Fitting an antibody Fv to a HigA antitoxin

The binder covers a largely helical surface of a HigA family addiction module antitoxin from Faecalibaculum. This surface includes the N-terminal loop, a helix rich in acidic and aromatic residues, and a later helical stretch bearing arginines and lysines.

Target: MESSKTYIAFQPGYYLQEYIEDREISEEELAEKMNVSVQYIKDLINGDAPMTRETSVKLECALGLSSGYWLRLEKGYQKRLKLVREENELEKREKPQ

Starting Fv: VH: EVQLVESGGGLVQPGGSLRLSCAASGFTSSIKMIHWVRQAPGKGLEWVGWIFLKRGKTDYADSVKGRFTISADTSKNTAYLQMNSLRAEDTAVYYCARIPIFIGYWGQGTLVTVSS VL: DIQMTQSPSSLSASVGDRVTITCRASQDLDFFIAWYQQKPGKAPKLLIYSIDYLSSGVPSRFSGSGSGTDFTLTISSLQPEDFATYYCQQTLTTPFTFGQGTKVEIK

The predicted pose of the binder on its target:
Amino acid sequence: MESSKTYIAFQPGYYLQEYIEDREISEEELAEKMNVSVQYIKDLINGDAPMTRETSVKLECALGLSSGYWLRLEKGYQKRLKLVREENELEKREKPQ
Amino acid sequence: EVQLVESGGGLVQPGGSLRLSCAASGFTSSIKMIHWVRQAPGKGLEWVGWIFLKRGKTDYADSVKGRFTISADTSKNTAYLQMNSLRAEDTAVYYCARIPIFIGYWGQGTLVTVSS
Amino acid sequence: DIQMTQSPSSLSASVGDRVTITCRASQDLDFFIAWYQQKPGKAPKLLIYSIDYLSSGVPSRFSGSGSGTDFTLTISSLQPEDFATYYCQQTLTTPFTFGQGTKVEIK
């Protein structure tokens, strides 16, 4: 998650973390179901890995939530992230250090 | 079963203070984000504020900013709304909710009446 | 702040009718809109999130559509239990504002 004065950008991994915690699914268990490394799951959750079409399909297969929803979250995240970063950059110009 | 239960509502004088609680039970995960929403009698829904526990981030509607404070105790799986300098227009049923989380859970609400 | 303008404010319809409620936002919401049903004396219940995904247990007669600033909740065949007030909410940025509500009454 990144934020600025007026914007908040939640990566898809934020929602993924909430979902698996609510379902008592460990990161290790999810990684096994998706045939990926645990580090890849951690990277998704932290926003260090993008939500790709391939990953969204694996999540749908593992969790039952639509791949379209995950991709929609990714698209929204990239739009909001741009707004967050632009606003933060303007604020740095007003408070240089 | 999953429940959010608000408590602490009641009658209070203008200028007074009141603390509401939102206890989560039946959830297998700890609270991460809780919203407070209110509804004045016969009126629509108004978002009051939220807390995002992981970052300690809160935000509030302008109508309550500076007077209301949201906090939480993760060991008790409970969120709180501290309301200070209460006004007649704060009279409402107060709900806690997990929104915009894809699983929308709402409590049943607790009535706060601020009587002049 | 993002303003949410709901229309109509109220409507009357017969059982079996198709009901359409619209919500207009003051800026582009992308996918960040939700719809709620509230019956008298009860907490709101989430119906639809992210434009068109039905919440668990919501009957298939409810559907959502829209894009940009214009969004619609549709009830394809109104049932007696659908008598309620409906709210849209933008979930994009704080304050997460609601529409004014639409009261649906059965004729």

Binder residues are labelled heavy or light and numbered sequentially along each chain. All structures and binding outcomes here come from computation, not experiment. Each variant is built on and compared with the baseline, the best design so far.

Q: Heavy R98Y replaces a CDR-H3 arginine that has no stable target contact. Is the binder predicted to attach better?

A: No, about as before, so the baseline stays. The tyrosine hydrogen-bonds to target Y14 and E18, but these bonds may only repay the cost of displacing water.

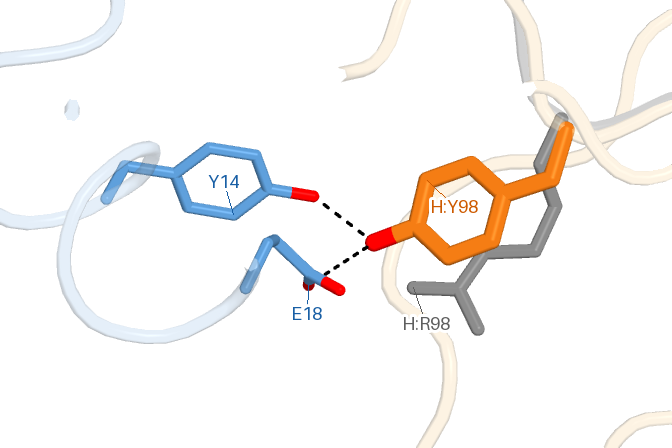
Heavy R98Y is shown near target Y14 and E18, with the old side chain gray, the new one orange and target residues blue. In every panel, a dashed line is a polar contact in that particular model; the text follows the consensus of the predictions, so the two can differ.

Q: Light L92F and F96V change CDR-L3, where the leucine grazes target R80 and the phenylalanine makes no lasting contact. Is this variant expected to bind worse?

A: No, better, and both substitutions are kept. Light F92 packs against target Y7 and L83, and light T93 now rests on target T6, while light V96 stays out of contact. The larger ring probably reaches a hydrophobic patch that leucine misses, though neither substitution is tested alone.

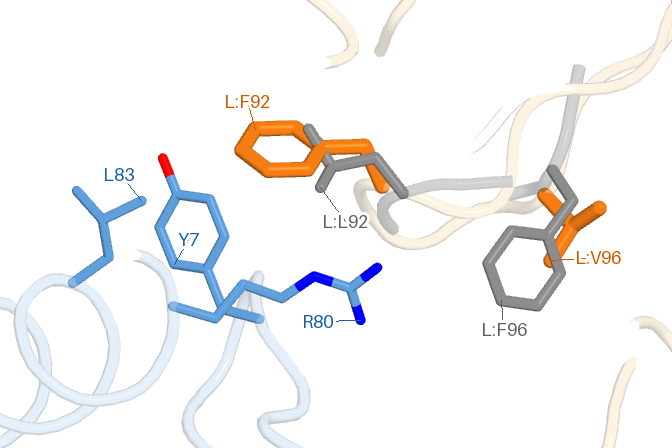
Light L92F and F96V are shown with target Y7, R80 and L83.

Q: Heavy F102A removes a CDR-H3 ring lying against target Y15, Y19, L65, Y69 and W70, while light L29I alters a noncontacting CDR-L1 residue. Would this give a better predicted binder?

A: No, an equivalent one, which is set aside. Neither new residue holds a contact, and heavy F52 loses target F10. The ring may contribute less than its many neighbors suggest.

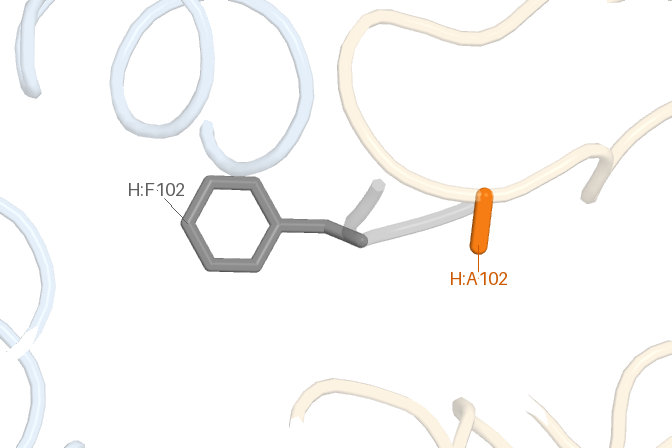
Heavy F102A is shown with the old binder overlaid on the new pose and no target residue close enough to draw.

Q: Heavy I31V shortens a noncontacting CDR-H1 residue, and heavy F52W enlarges a CDR-H2 ring touching target M1 and F10. Does modelled attachment improve?

A: No, it is about as before, and the baseline stands. The valine makes no contact and the tryptophan touches only target M1. Heavy F102 loses target L65, and light S50 loses target Y69. The extra bulk appears to find no useful surface.

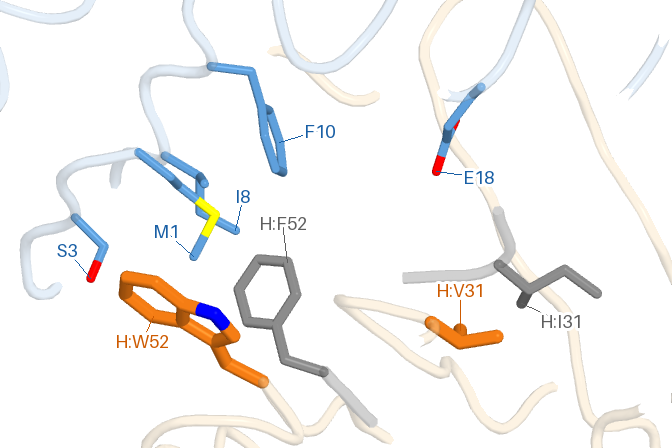
Heavy F52W and I31V are shown with target M1, S3, I8, F10 and E18.

Q: Heavy S30H replaces a CDR-H1 serine with no regular target partner. Is the variant predicted to bind worse?

A: No, about equally, and it is not kept. The histidine only brushes target E21, probably too lightly to matter.

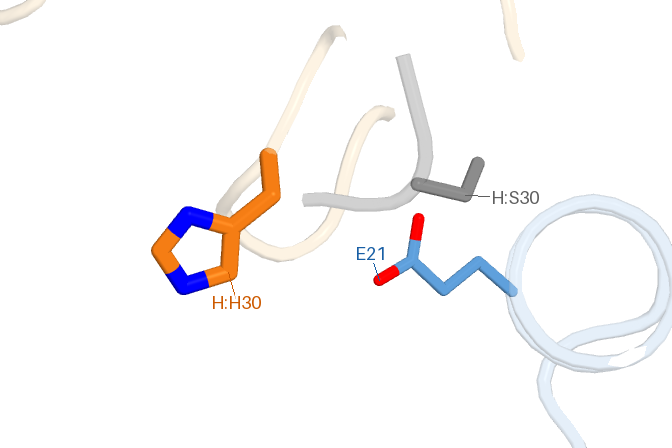
Heavy S30H is shown near target E21.

Q: Heavy F102P puts proline in place of the ring contacting target Y15, Y19, L65, Y69 and W70. Should we expect a better binder?

A: Yes, a better one, and it becomes the baseline. Proline keeps only target L65 and Y69, so contacts alone do not explain the gain. Since the alanine variant merely breaks even, proline may help by stiffening CDR-H3 while retaining some hydrophobic contact.

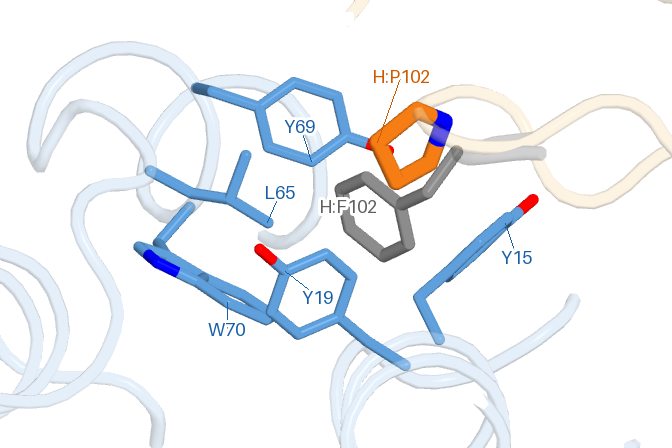
Heavy F102P is shown with target Y15, Y19, L65, Y69 and W70.

Q: Light F31T replaces a CDR-L1 ring resting on target R72. Light T94R replaces a CDR-L3 threonine that hydrogen-bonds to the backbone of target T6 and touches I8. Is attachment predicted to improve?

A: Yes, it improves, and both substitutions carry forward. Light T31 still touches target R72. Light R94 keeps the backbone pairing with target T6, lies against T6 and I8, and hydrogen-bonds to the S4 backbone. Light F92 gains a backbone hydrogen bond to target R80, although some contacts elsewhere lapse, including the salt bridge from heavy K32 to target E21. Arginine's reach may secure the target's N-terminal loop, but the credit belongs to the pair.

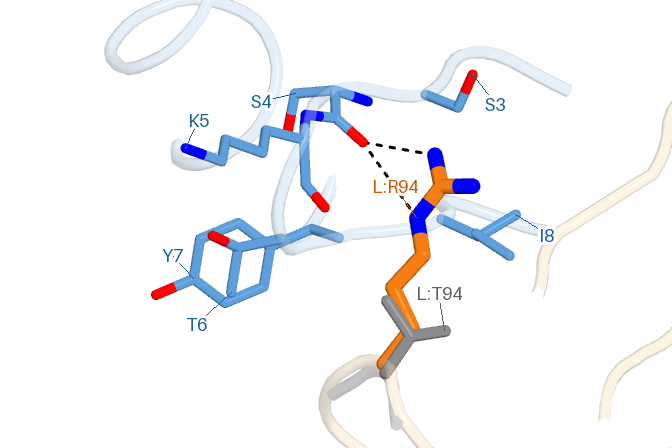
Light T94R is shown along target S3 through I8.

Q: Heavy F52I replaces the ring now touching target M1 and Y14, and light F32M replaces a CDR-L1 ring over target G76 and R80. Is this variant expected to bind worse?

A: Yes, far worse, so it is dropped. The isoleucine retains only target M1 and the methionine only R80. Light-chain polar contacts to target S66, K79 and R80 also disappear, though heavy R98 gains a salt bridge to target E21. One or both flat rings probably help seat the Fv.

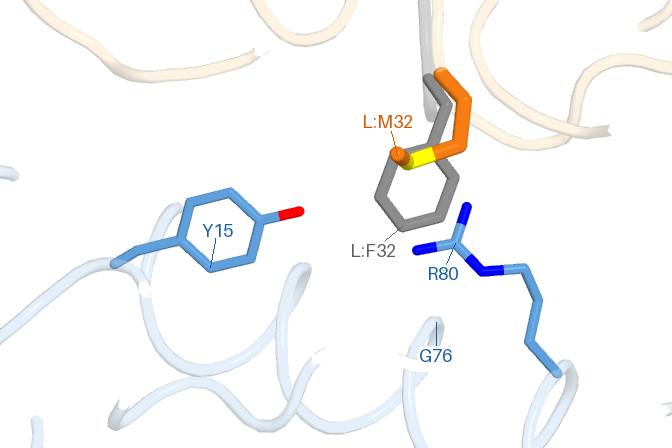
Light F32M is shown with target Y15, G76 and R80.

Q: Heavy I31K in CDR-H1 and heavy R55Y in CDR-H2 replace residues without stable target contacts. Would they give a better predicted binder?

A: Yes, a better one, and both join the baseline. The lysine grazes target E18 and the tyrosine rests on M1. Heavy K32 trades its hydrogen bond to target Q17 for salt bridges to E18 and E21, and heavy F52 regains target F10. Positive charge near the acidic helix and added cover for the methionine could each contribute.

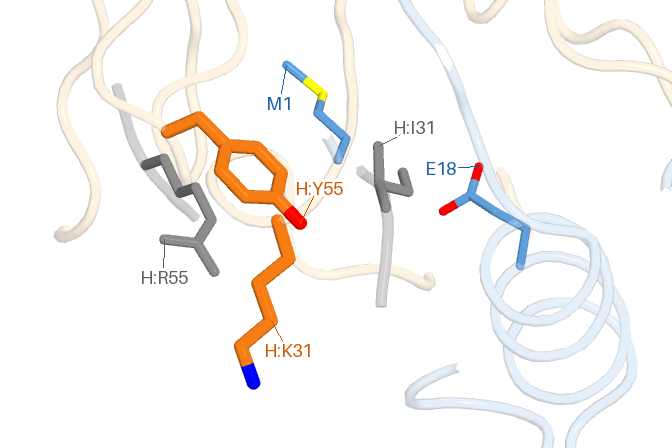
Heavy R55Y and I31K are shown with target M1 and E18.

Q: Light D52E lengthens a CDR-L2 acid paired with target R72. Light F92S replaces a residue that contacts target Y7, K79, R80 and L83 and makes a backbone hydrogen bond to R80. Is the binder predicted to attach better?

A: No, far less well, and the baseline holds. The glutamate preserves the salt bridge, whereas the serine offers only a hydrogen bond to target R80. Lost aromatic packing is the likelier cause, though the two effects are not separated.

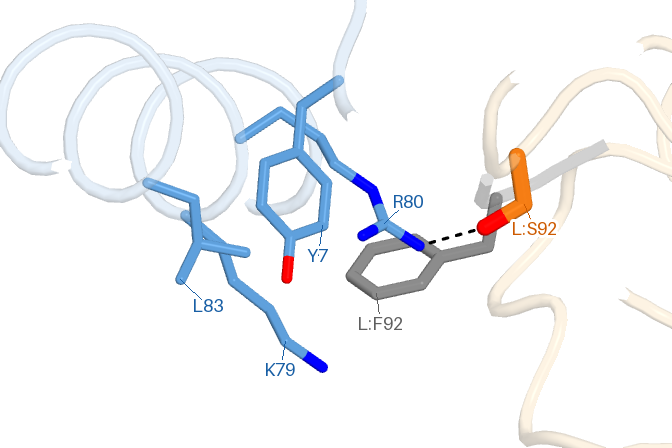
Light F92S is shown with target Y7, K79, R80 and L83.

Q: Heavy I103T changes a CDR-H3 residue touching target Y19. Light Y53F removes the hydroxyl from a CDR-L2 ring that covers target S66, G68, Y69 and R72 and hydrogen-bonds to S66 and the Y69 backbone. Is computed binding worse?

A: No, about equal, and neither is kept. The threonine exchanges its predecessor's packing for a hydrogen bond to target R23. The phenylalanine covers the same surface without the hydrogen bonds, suggesting that the hydroxyl is dispensable, unless the threonine compensates.

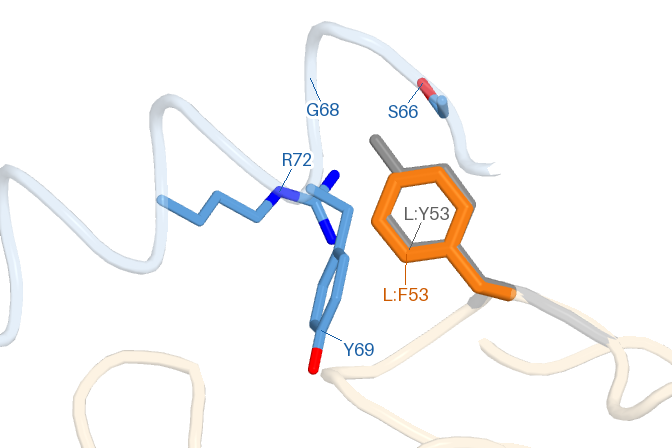
Light Y53F is shown with target S66, G68, Y69 and R72.

Q: Heavy R98K replaces an arginine now salt-bridged to target E18 and D22, and heavy P102E replaces the proline against target Y19, L65 and Y69. Should we expect a better binder?

A: No, a worse one, which is discarded. The lysine keeps both bridges, and the glutamate pairs with target R23 and touches L65 but leaves the tyrosines. Light F92 also loses target L83. A charge beside this hydrophobic patch, or a looser loop, may outweigh the new salt bridge.

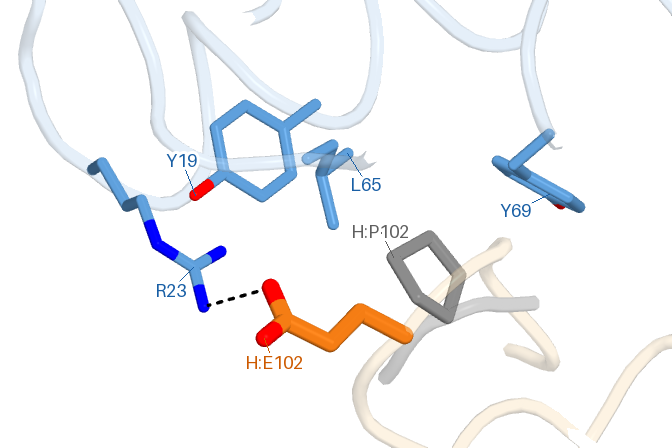
Heavy P102E is shown with target Y19, R23, L65 and Y69.

Q: Light D28E lengthens a CDR-L1 acid paired with target K79. Light S50I enlarges a CDR-L2 serine that touches target Y69 and makes a backbone hydrogen bond to R72. Does modelled attachment improve?

A: No, it weakens, so the baseline stays. The glutamate loses the salt bridge, while the isoleucine keeps the backbone bond and presses against target Y69, R72 and L73. Some heavy-chain contacts with target D22 and L65 vanish. Either the missing bridge or a shift forced by the added bulk could be responsible.

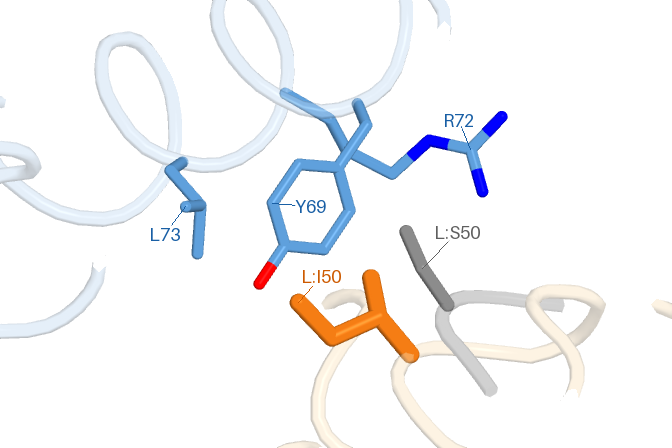
Light S50I is shown with target Y69, R72 and L73.

Q: Light D30N neutralizes another CDR-L1 partner of target K79, and light F92I replaces the ring against target Y7, K79, R80 and L83. Is this variant predicted to bind worse?

A: Yes, far worse, and it is dropped. The asparagine touches target K79 without a salt bridge, and the isoleucine only skims Y7, R80 and L83. Together with the leucine and serine results, this suggests that light 92 needs a ring's reach, though the lost charge may also count.

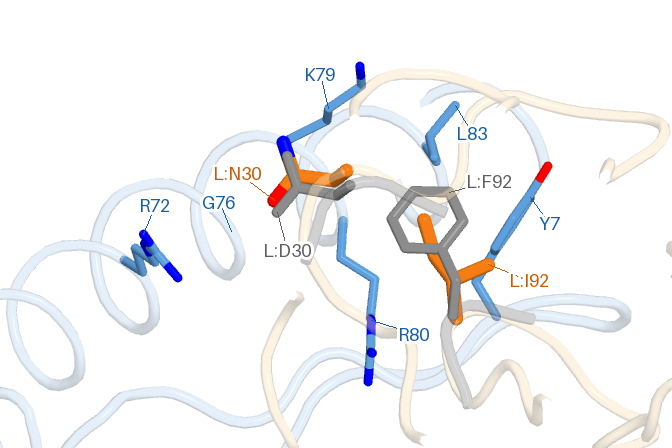
Light F92I and D30N are shown with target Y7, R72, G76, K79, R80 and L83.

Q: Heavy K32R replaces the CDR-H1 lysine bridging target E18 and E21, and light Y53E replaces the ring over target S66, G68, Y69 and R72. Would this give a better predicted binder?

A: No, an equivalent one, leaving the baseline unchanged. The arginine preserves both bridges. The glutamate still hydrogen-bonds to target S66 and touches Y69, and its new salt bridge to R72 may offset the missing ring.

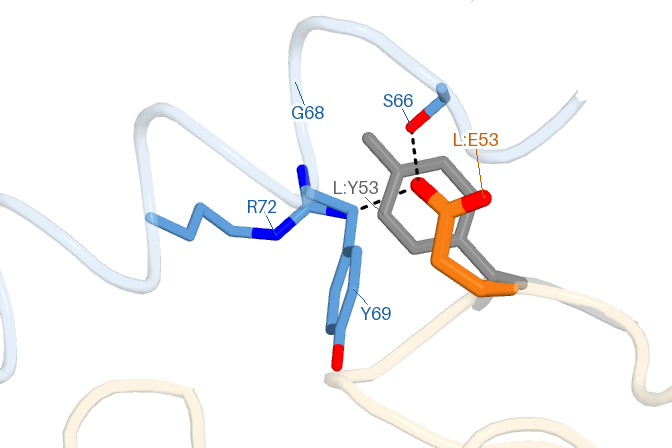
Light Y53E is shown with target S66, G68, Y69 and R72.

Q: Light D28E alone lengthens the aspartate paired with target K79. Is the binder predicted to attach better?

A: No, about as before, and it is not kept. The bridge disappears again, apparently at little cost. This points to light S50I, alone or in combination, as the cause of the earlier pair's decline.

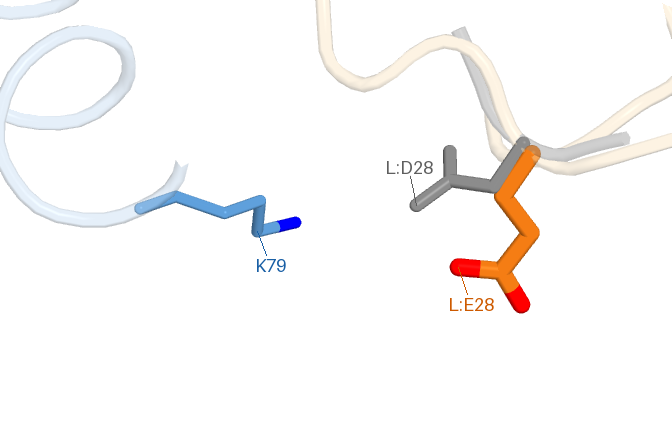
Light D28E is shown near target K79.

The best design carries heavy I31K, R55Y and F102P with light F31T, L92F, T94R and F96V. It is predicted to bind far better than the start, and its interface is modelled with confidence.

Final Fv: VH: EVQLVESGGGLVQPGGSLRLSCAASGFTSSKKMIHWVRQAPGKGLEWVGWIFLKYGKTDYADSVKGRFTISADTSKNTAYLQMNSLRAEDTAVYYCARIPIPIGYWGQGTLVTVSS VL: DIQMTQSPSSLSASVGDRVTITCRASQDLDTFIAWYQQKPGKAPKLLIYSIDYLSSGVPSRFSGSGSGTDFTLTISSLQPEDFATYYCQQTFTRPVTFGQGTKVEIK

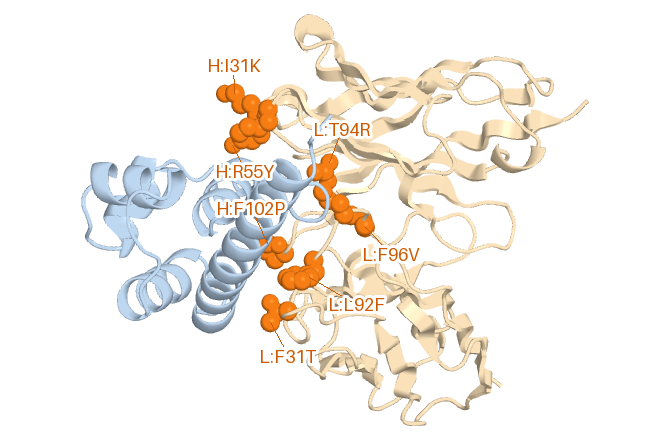
The final complex is shown with the target pale blue, the binder pale orange and side chains that differ from the start as orange spheres.

The predictions favor an aromatic ring at light 92 against target Y7, K79, R80 and L83. They also favor keeping the rings at light 32, over target G76 and R80, and heavy 52, against target M1, F10 and Y14. Every large decline removes at least one of these rings, although always within a pair of substitutions. The clearest single preference is proline at heavy 102, beside target Y19, L65 and Y69.

Around these positions, the favored design matches charges. Basic heavy 32 and 98 face target E18, E21 and D22, while acidic light 30 and 52 meet target K79 and R72 respectively. Light R94 and heavy Y55, each introduced with another substitution, hold the target's N-terminal loop. Light 28 and 53 appear more tolerant. The predictions argue against small or branched replacements at light 92 and, more tentatively, against bulk at light 50 or negative charge at heavy 102, even where these add contacts.